# Mutating a nanobody against Replication protein A 14 kDa subunit

Our target is the Replication protein A 14 kDa subunit from Wickerhamomyces.

Target sequence: MADSTPRIDGSLLEQYKNRTVRVIGKVEQIDGSNLKLYTPSDNSNNLSITVSTTPDLEFQQGIWYEIIGRVLDNLTLRAIDIQNFGENINEKAVAGLVKYSNKSSEIFYE

Starting nanobody, numbered sequentially along the chain: QVQLVESGGGLVQVGGSLRLSCVVSGSDFSVARLGWYRQAPGKRREMVADIRILGGIKYAGSVKGRFTISRDNAKKTSYLQMNNVKPEDTGVYYCRLYNGEEYWGQGTQVTVSS

Predicted structure:
Amino acid sequence: MADSTPRIDGSLLEQYKNRTVRVIGKVEQIDGSNLKLYTPSDNSNNLSITVSTTPDLEFQQGIWYEIIGRVLDNLTLRAIDIQNFGENINEKAVAGLVKYSNKSSEIFYE
Amino acid sequence: QVQLVESGGGLVQVGGSLRLSCVVSGSDFSVARLGWYRQAPGKRREMVADIRILGGIKYAGSVKGRFTISRDNAKKTSYLQMNNVKPEDTGVYYCRLYNGEEYWGQGTQVTVSS
Repeated sequence: MADSTPRIDGSLLEQYKNRTVRVIGKVEQIDGSNLKLYTPSDNSNNLSITVSTTPDLEFQQGIWYEIIGRVLDNLTLRAIDIQNFGENINEKAVAGLVKYSNKSSEIFYE
Repeated sequence: QVQLVESGGGLVQVGGSLRLSCVVSGSDFSVARLGWYRQAPGKRREMVADIRILGGIKYAGSVKGRFTISRDNAKKTSYLQMNNVKPEDTGVYYCRLYNGEEYWGQGTQVTVSS
């Protein structure tokens, strides 16, 4: 079983309601305490999700972040902590990281 | 049910040291941000220190270099080491936990005397 903070993309939010997760994405739009976050997907079904945040977490449009957050019932990600990854992120690497992390967890339990 | 219990407050002389502790139960401590806030008489509650899940630490300018926040995930405890205390450090100190919802302790009094 994966440890307490699995890394997922936007397509997996519904499966992780009320769980704390890690998501890597790019900020597309900031609207007050909400923002739109682009999350790459391995299957080219890129998904943008809504992140609700607090004033003490600094977000900039166009910047990539890893967000640790709680998945709410309405599929909003409520941000708890963030790490700034800057402007230049390989989207295929991000999508692969999510896919590989899940497969690695399954392998370890054999 | 999340509970935060502060301890370690009391009377301390100017220039002295004091360590506050906050023991947390009922929450997954490893995925929570922890902080210390204070409220002096007649003033609003203000941030003193915050320690993030990923290790980032932020201090109020008035305490930087004098106070140190830390966390012990095994003991589910947040600490605030207060060194070289000043009269303006007098107030009620509150432990804060944020895991997507905000939780506060009941506070512990710190009084700095000359």

Nothing here has been measured: every structure and every effect on binding comes from a model.

## 1. R52K

We begin in the binder's CDR2 with R52K, which is predicted to be tolerated. The arginine forms a salt bridge with target D81 and a hydrogen bond to the backbone of target D56. Lysine loses both, but still rests against D81 and adds contact with target L57. Perhaps a long, positive side chain is enough here. With nothing gained, the starting design remains our reference, the best so far.

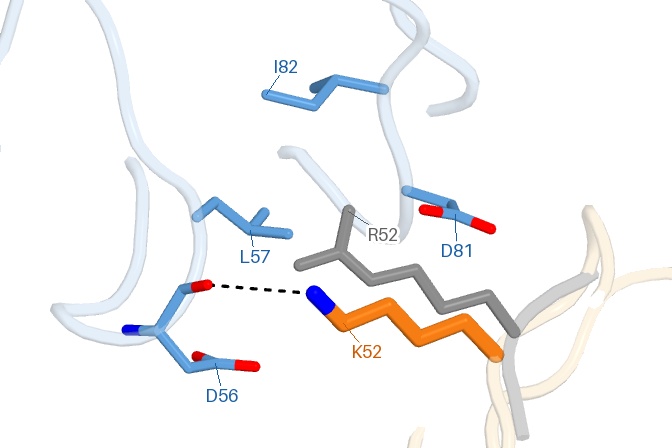
R52K near target D56, L57 and D81, with the old side chain gray, the new one orange and target residues blue. These views use one predicted model apiece and draw its polar contacts as dashes; some don't hold up in repeat predictions, and the text doesn't count them.

## 2. R52N

At the same position, R52N is predicted to be severely damaging. The model finds no convincing way to dock this mutant. Asparagine is short and neutral, so it probably lacks the reach and charge that arginine and lysine offer target D81.

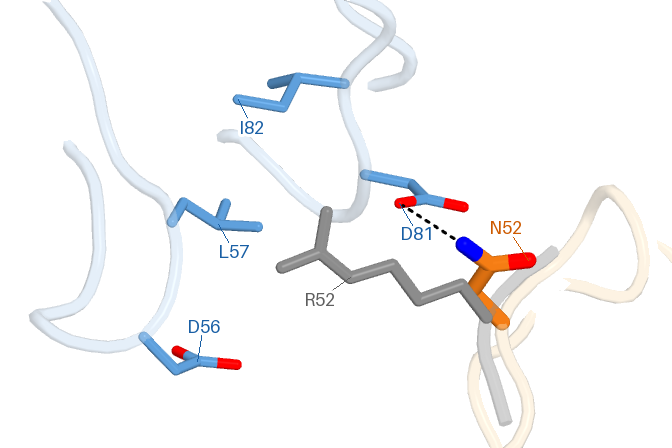
R52N beside target D56, L57 and D81.

## 3. R33N and Y98Q

Pairing R33N in CDR1 with Y98Q in CDR3 is predicted to be harmful. N33 keeps a hydrogen bond to the backbone of target I80, but loses arginine's packing on that residue and its salt bridge to target D56. Q98 only grazes I80, where the tyrosine ring used to sit. Binder R52 takes over the bridge to D56, apparently without making up the loss. Leaving the hydrophobic I80 less covered is a plausible cost, though we cannot separate the two mutations.

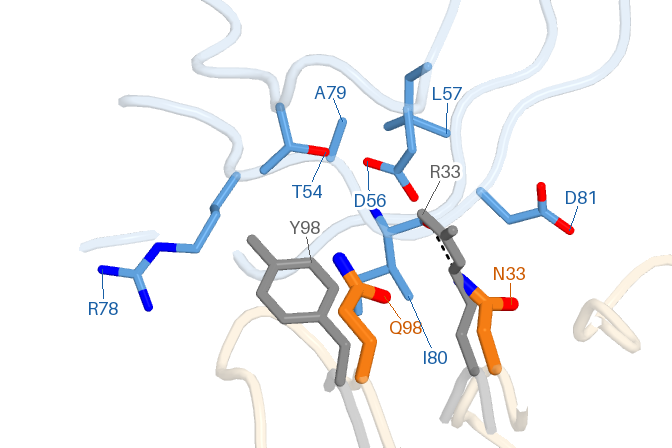
R33N and Y98Q with target D56, I80 and D81.

## 4. R52N and N99M

Combining R52N with N99M in CDR3 is predicted to be very harmful. No reliable complex emerges, so we cannot follow the backbone hydrogen bond from binder N99 to target R70. R52N did this much alone, which leaves methionine's effect unknown.

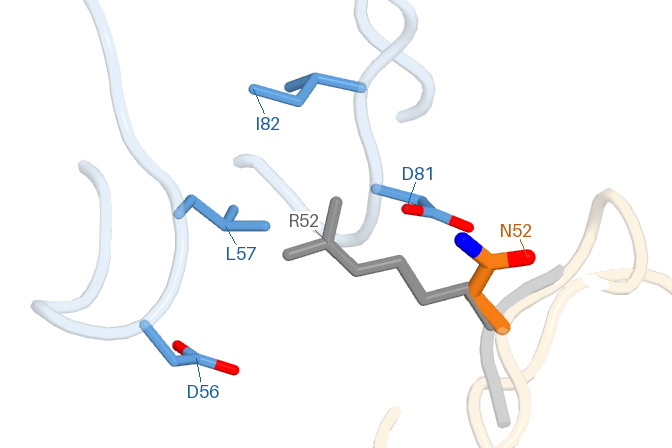
R52N from this pair, near target D56, L57 and D81.

## 5. S30Y

In CDR1, S30Y is predicted to be harmless. Serine just brushes target S4, and tyrosine finds no lasting partner. The position seems too peripheral for a larger ring to matter, and we keep the serine.

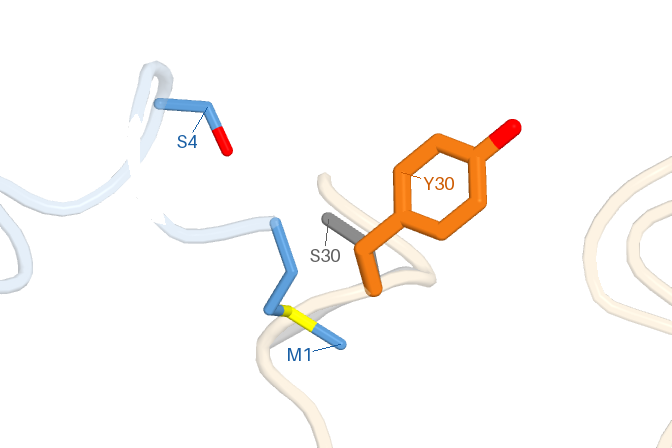
S30Y near target M1 and S4.

## 6. R52L and Y98R

Together, R52L and Y98R are predicted to be highly damaging. The mutant has no dependable binding pose. Leucine removes the charge facing target D81, while arginine puts a charge where a ring lay on target I80. Either could be responsible.

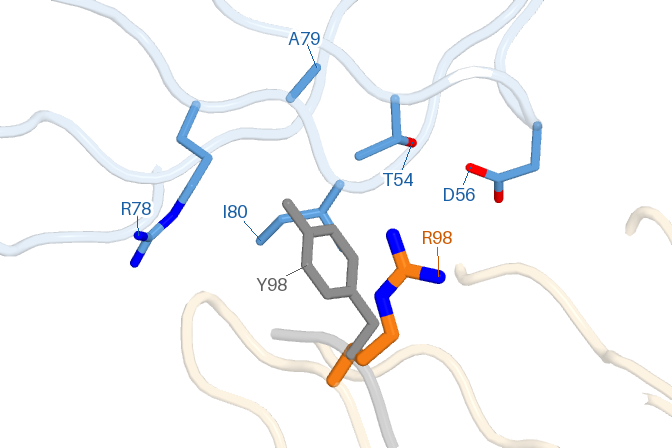
Y98R with target R78, A79 and I80.

## 7. G100R

The CDR3 mutation G100R is predicted to be damaging. Glycine's backbone hydrogen bond to target R78 survives, and new bonds reach target N18 and R70. But the added positive charge sits close to R70, and binder V31 loses its contact with target T20. Repulsion and a shifted pose may outweigh the gains, which include salt bridges elsewhere.

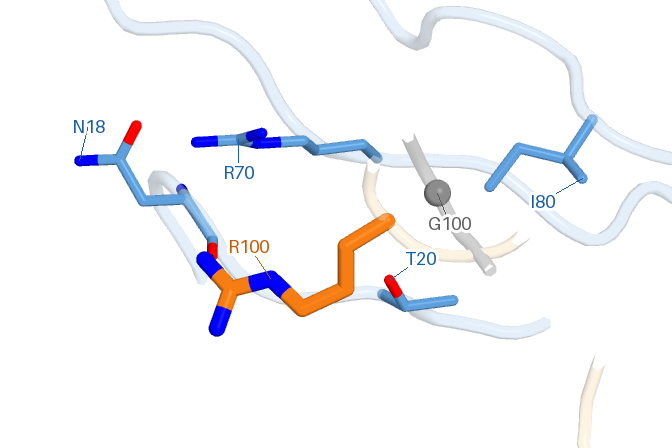
G100R near target N18, T20 and R70, with the old binder superimposed on the new pose.

## 8. N99D

Next door, N99D is predicted to be tolerated. The backbone hydrogen bond to target R70 goes, and aspartate only skims R70 and I80, while binder E101 gains a salt bridge to target R78. These changes may offset each other. Our reference is still the starting design.

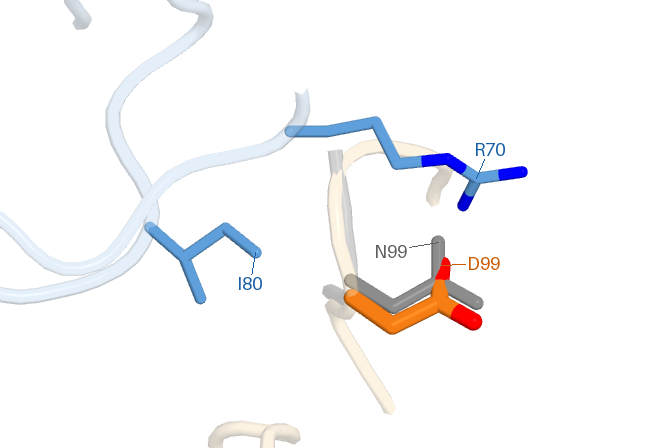
N99D beside target R70 and I80.

## 9. Y98F

Removing a single hydroxyl with Y98F is predicted to be advantageous. The ring stays on target I80 and now also lies against target R78. Tyrosine's hydroxyl had no hydrogen bond to the target, so a purely nonpolar ring probably suits this patch better. This mutant becomes the reference.

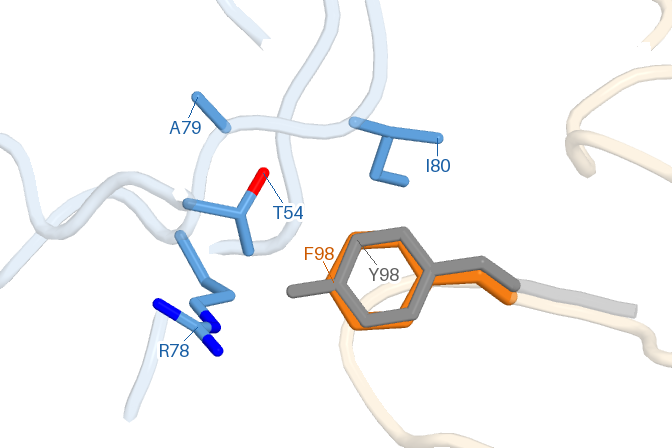
Y98F with target R78, A79 and I80.

## 10. L54D

Back in CDR2, L54D is predicted to be harmful. Leucine packs against target I68 and D81, and its backbone hydrogen-bonds to D81. Aspartate trades all that for a salt bridge with target R22, and binder V31 comes away from target T20. The backbone bond is probably worth more than the new charge pair, and an acid may sit poorly near D81.

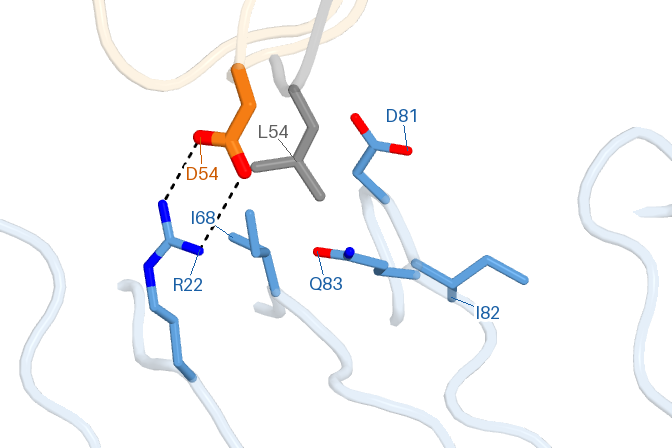
L54D among target R22, I68 and D81.

## 11. F98Y and N99T

Restoring tyrosine with F98Y, alongside N99T, is predicted to be damaging. The ring keeps target I80 but loses target R78. At binder position 99, both asparagine, in the current reference, and threonine make only glancing contact with target R70 and I80. Undoing the earlier gain could explain the result, though threonine may contribute.

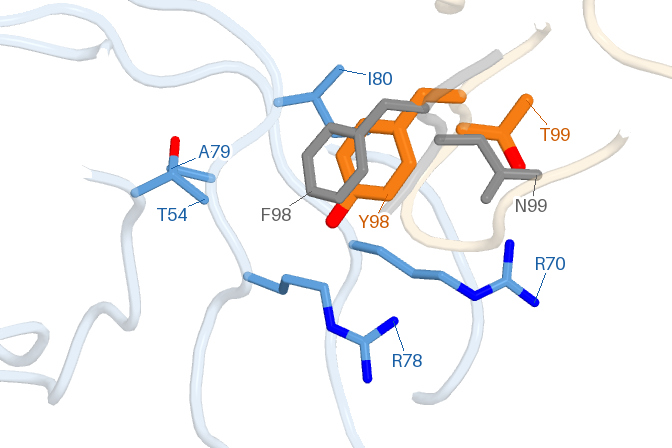
F98Y and N99T near target R70, R78 and I80.

## 12. V31L and G100E

The combination of V31L in CDR1 and G100E is predicted to be severely harmful. In the reference, V31 nestles against target T5 and T20, and G100 lies lightly against target R70, R78 and I80. You might expect glutamate to suit those arginines, yet the model cannot place this mutant with confidence. Extra bulk at either site could be the cause.

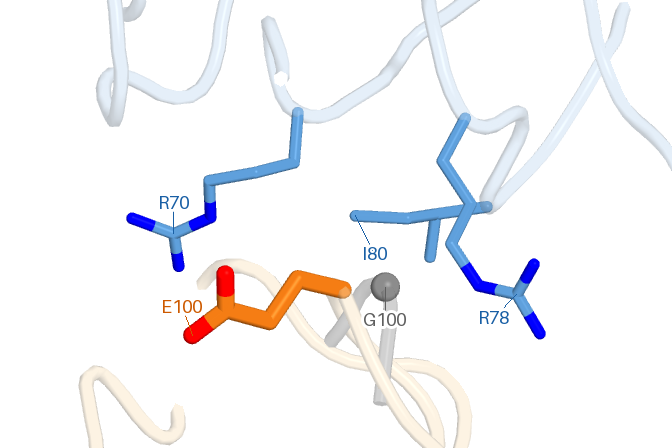
G100E with target R70, R78 and I80.

## 13. E102D

Shortening a CDR3 side chain with E102D is predicted to be harmless. Neither acid makes a persistent contact with the target, which fits the unchanged outcome. The reference keeps its glutamate.

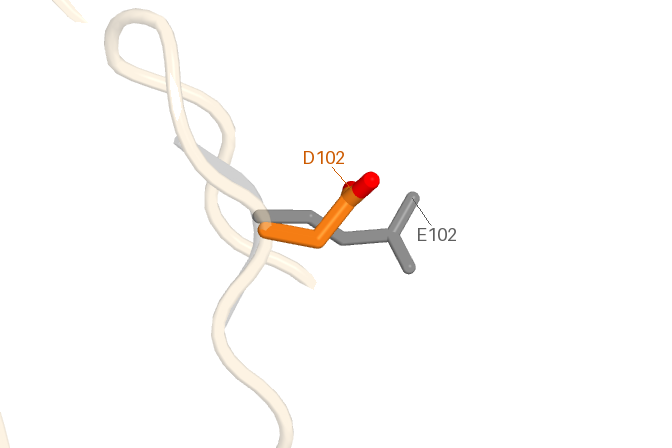
E102D, with no target residue close enough to draw.

## 14. R33I and R52W

Replacing two arginines through R33I and R52W is predicted to be very damaging. No credible pose remains. Neither hydrophobic replacement can form the salt bridges to target D56 and D81, so the binder has probably lost its match to this acidic patch.

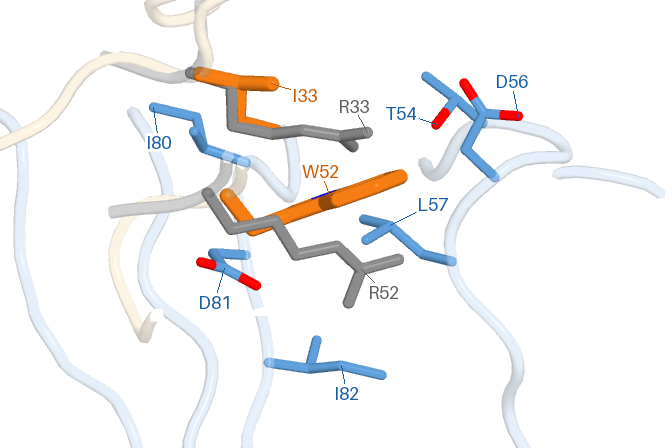
R33I and R52W near target D56, I80 and D81.

## 15. V31P and L54A

Taken together, V31P and L54A are predicted to be helpful. Proline keeps the contact with target T20 and lets go of T5. Alanine gives up leucine's packing on target I68 and D81, but retains the backbone bond to D81 and settles against target Q83. Binder G55 adds another backbone bond to D81, while binder R52 loses its bond to target D56.

A smaller side chain may let CDR2 sit closer, and proline may stiffen CDR1, but neither mutation is tested alone. We carry both into the new reference.

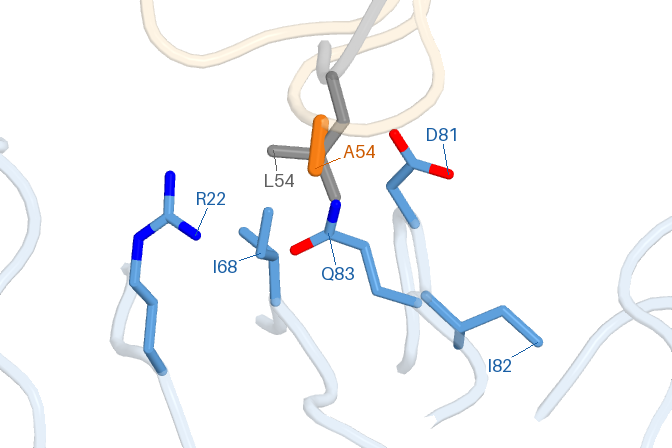
L54A with target I68, D81 and Q83.

## 16. I53V and F98M

For I53V in CDR2 together with F98M, the effect is predicted to be strongly damaging. Valine keeps contact with target I68 and the backbone bond to D81, but packs against D81 in place of I80. Methionine covers target I80, as phenylalanine does in this reference, and also reaches R78. Binder A54 loses its hold on target D81 and Q83. Shortening the isoleucine or losing the rigid ring may unsettle the fit; we cannot say which.

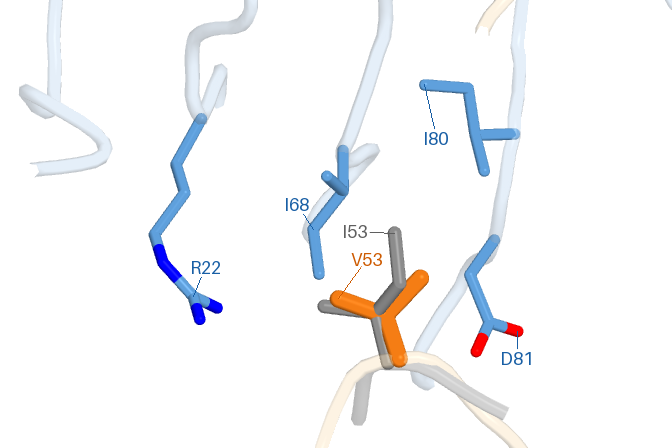
I53V among target I68, I80 and D81.

## 17. N99F

On its own, N99F is predicted to be very harmful. Like asparagine, phenylalanine scarcely meets target R70 and I80, so local contacts do not explain the drop. Farther off, binder A54 leaves target Q83 and binder G55 loses its bond to target D81. The bulky ring may shift the whole nanobody.

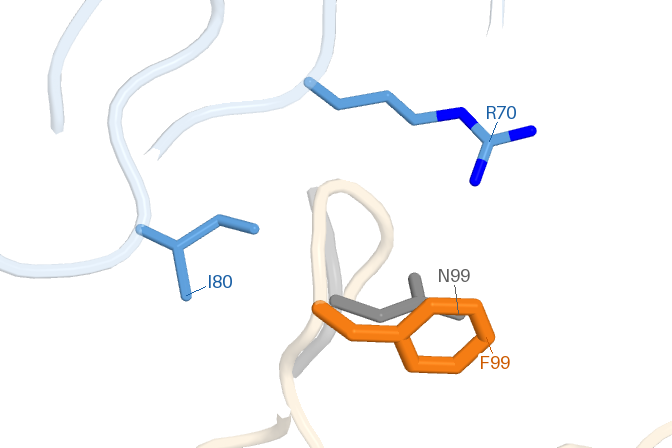
N99F beside target R70 and I80.

## What this target wants

Our best design is mutant 15, carrying V31P, L54A and Y98F. It has a confidently modelled interface and is predicted to bind far better than the starting nanobody.

Final sequence: QVQLVESGGGLVQVGGSLRLSCVVSGSDFSPARLGWYRQAPGKRREMVADIRIAGGIKYAGSVKGRFTISRDNAKKTSYLQMNNVKPEDTGVYYCRLFNGEEYWGQGTQVTVSS

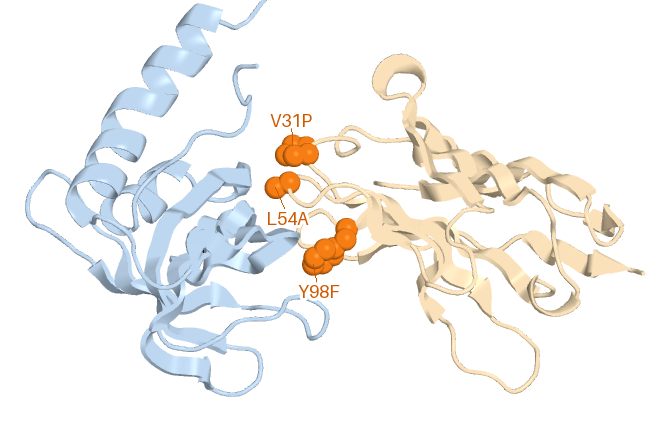
The final complex, with the target pale blue, the binder pale orange and the mutated side chains as orange spheres.

The predictions favor long, positive side chains facing the target's acids: binder R33 for D56, and binder R52, or lysine, for D81. They favor nonpolar cover for target I80, from binder I53 and F98, with phenylalanine preferred to tyrosine.

They also favor a CDR2 backbone that hydrogen-bonds to target D81 through binder positions 53 to 55. Small A54 fits there, in combination with P31 against target T20. Binder G100 bonds to target R78 through its backbone and appears best left as glycine, while binder positions 30 and 102 seem to matter little.

On these predictions, avoid a neutral residue at binder position 52, aspartate at 54, a bulky ring at 99 and arginine at 100. And be wary of a new salt bridge that comes at the expense of the existing fit.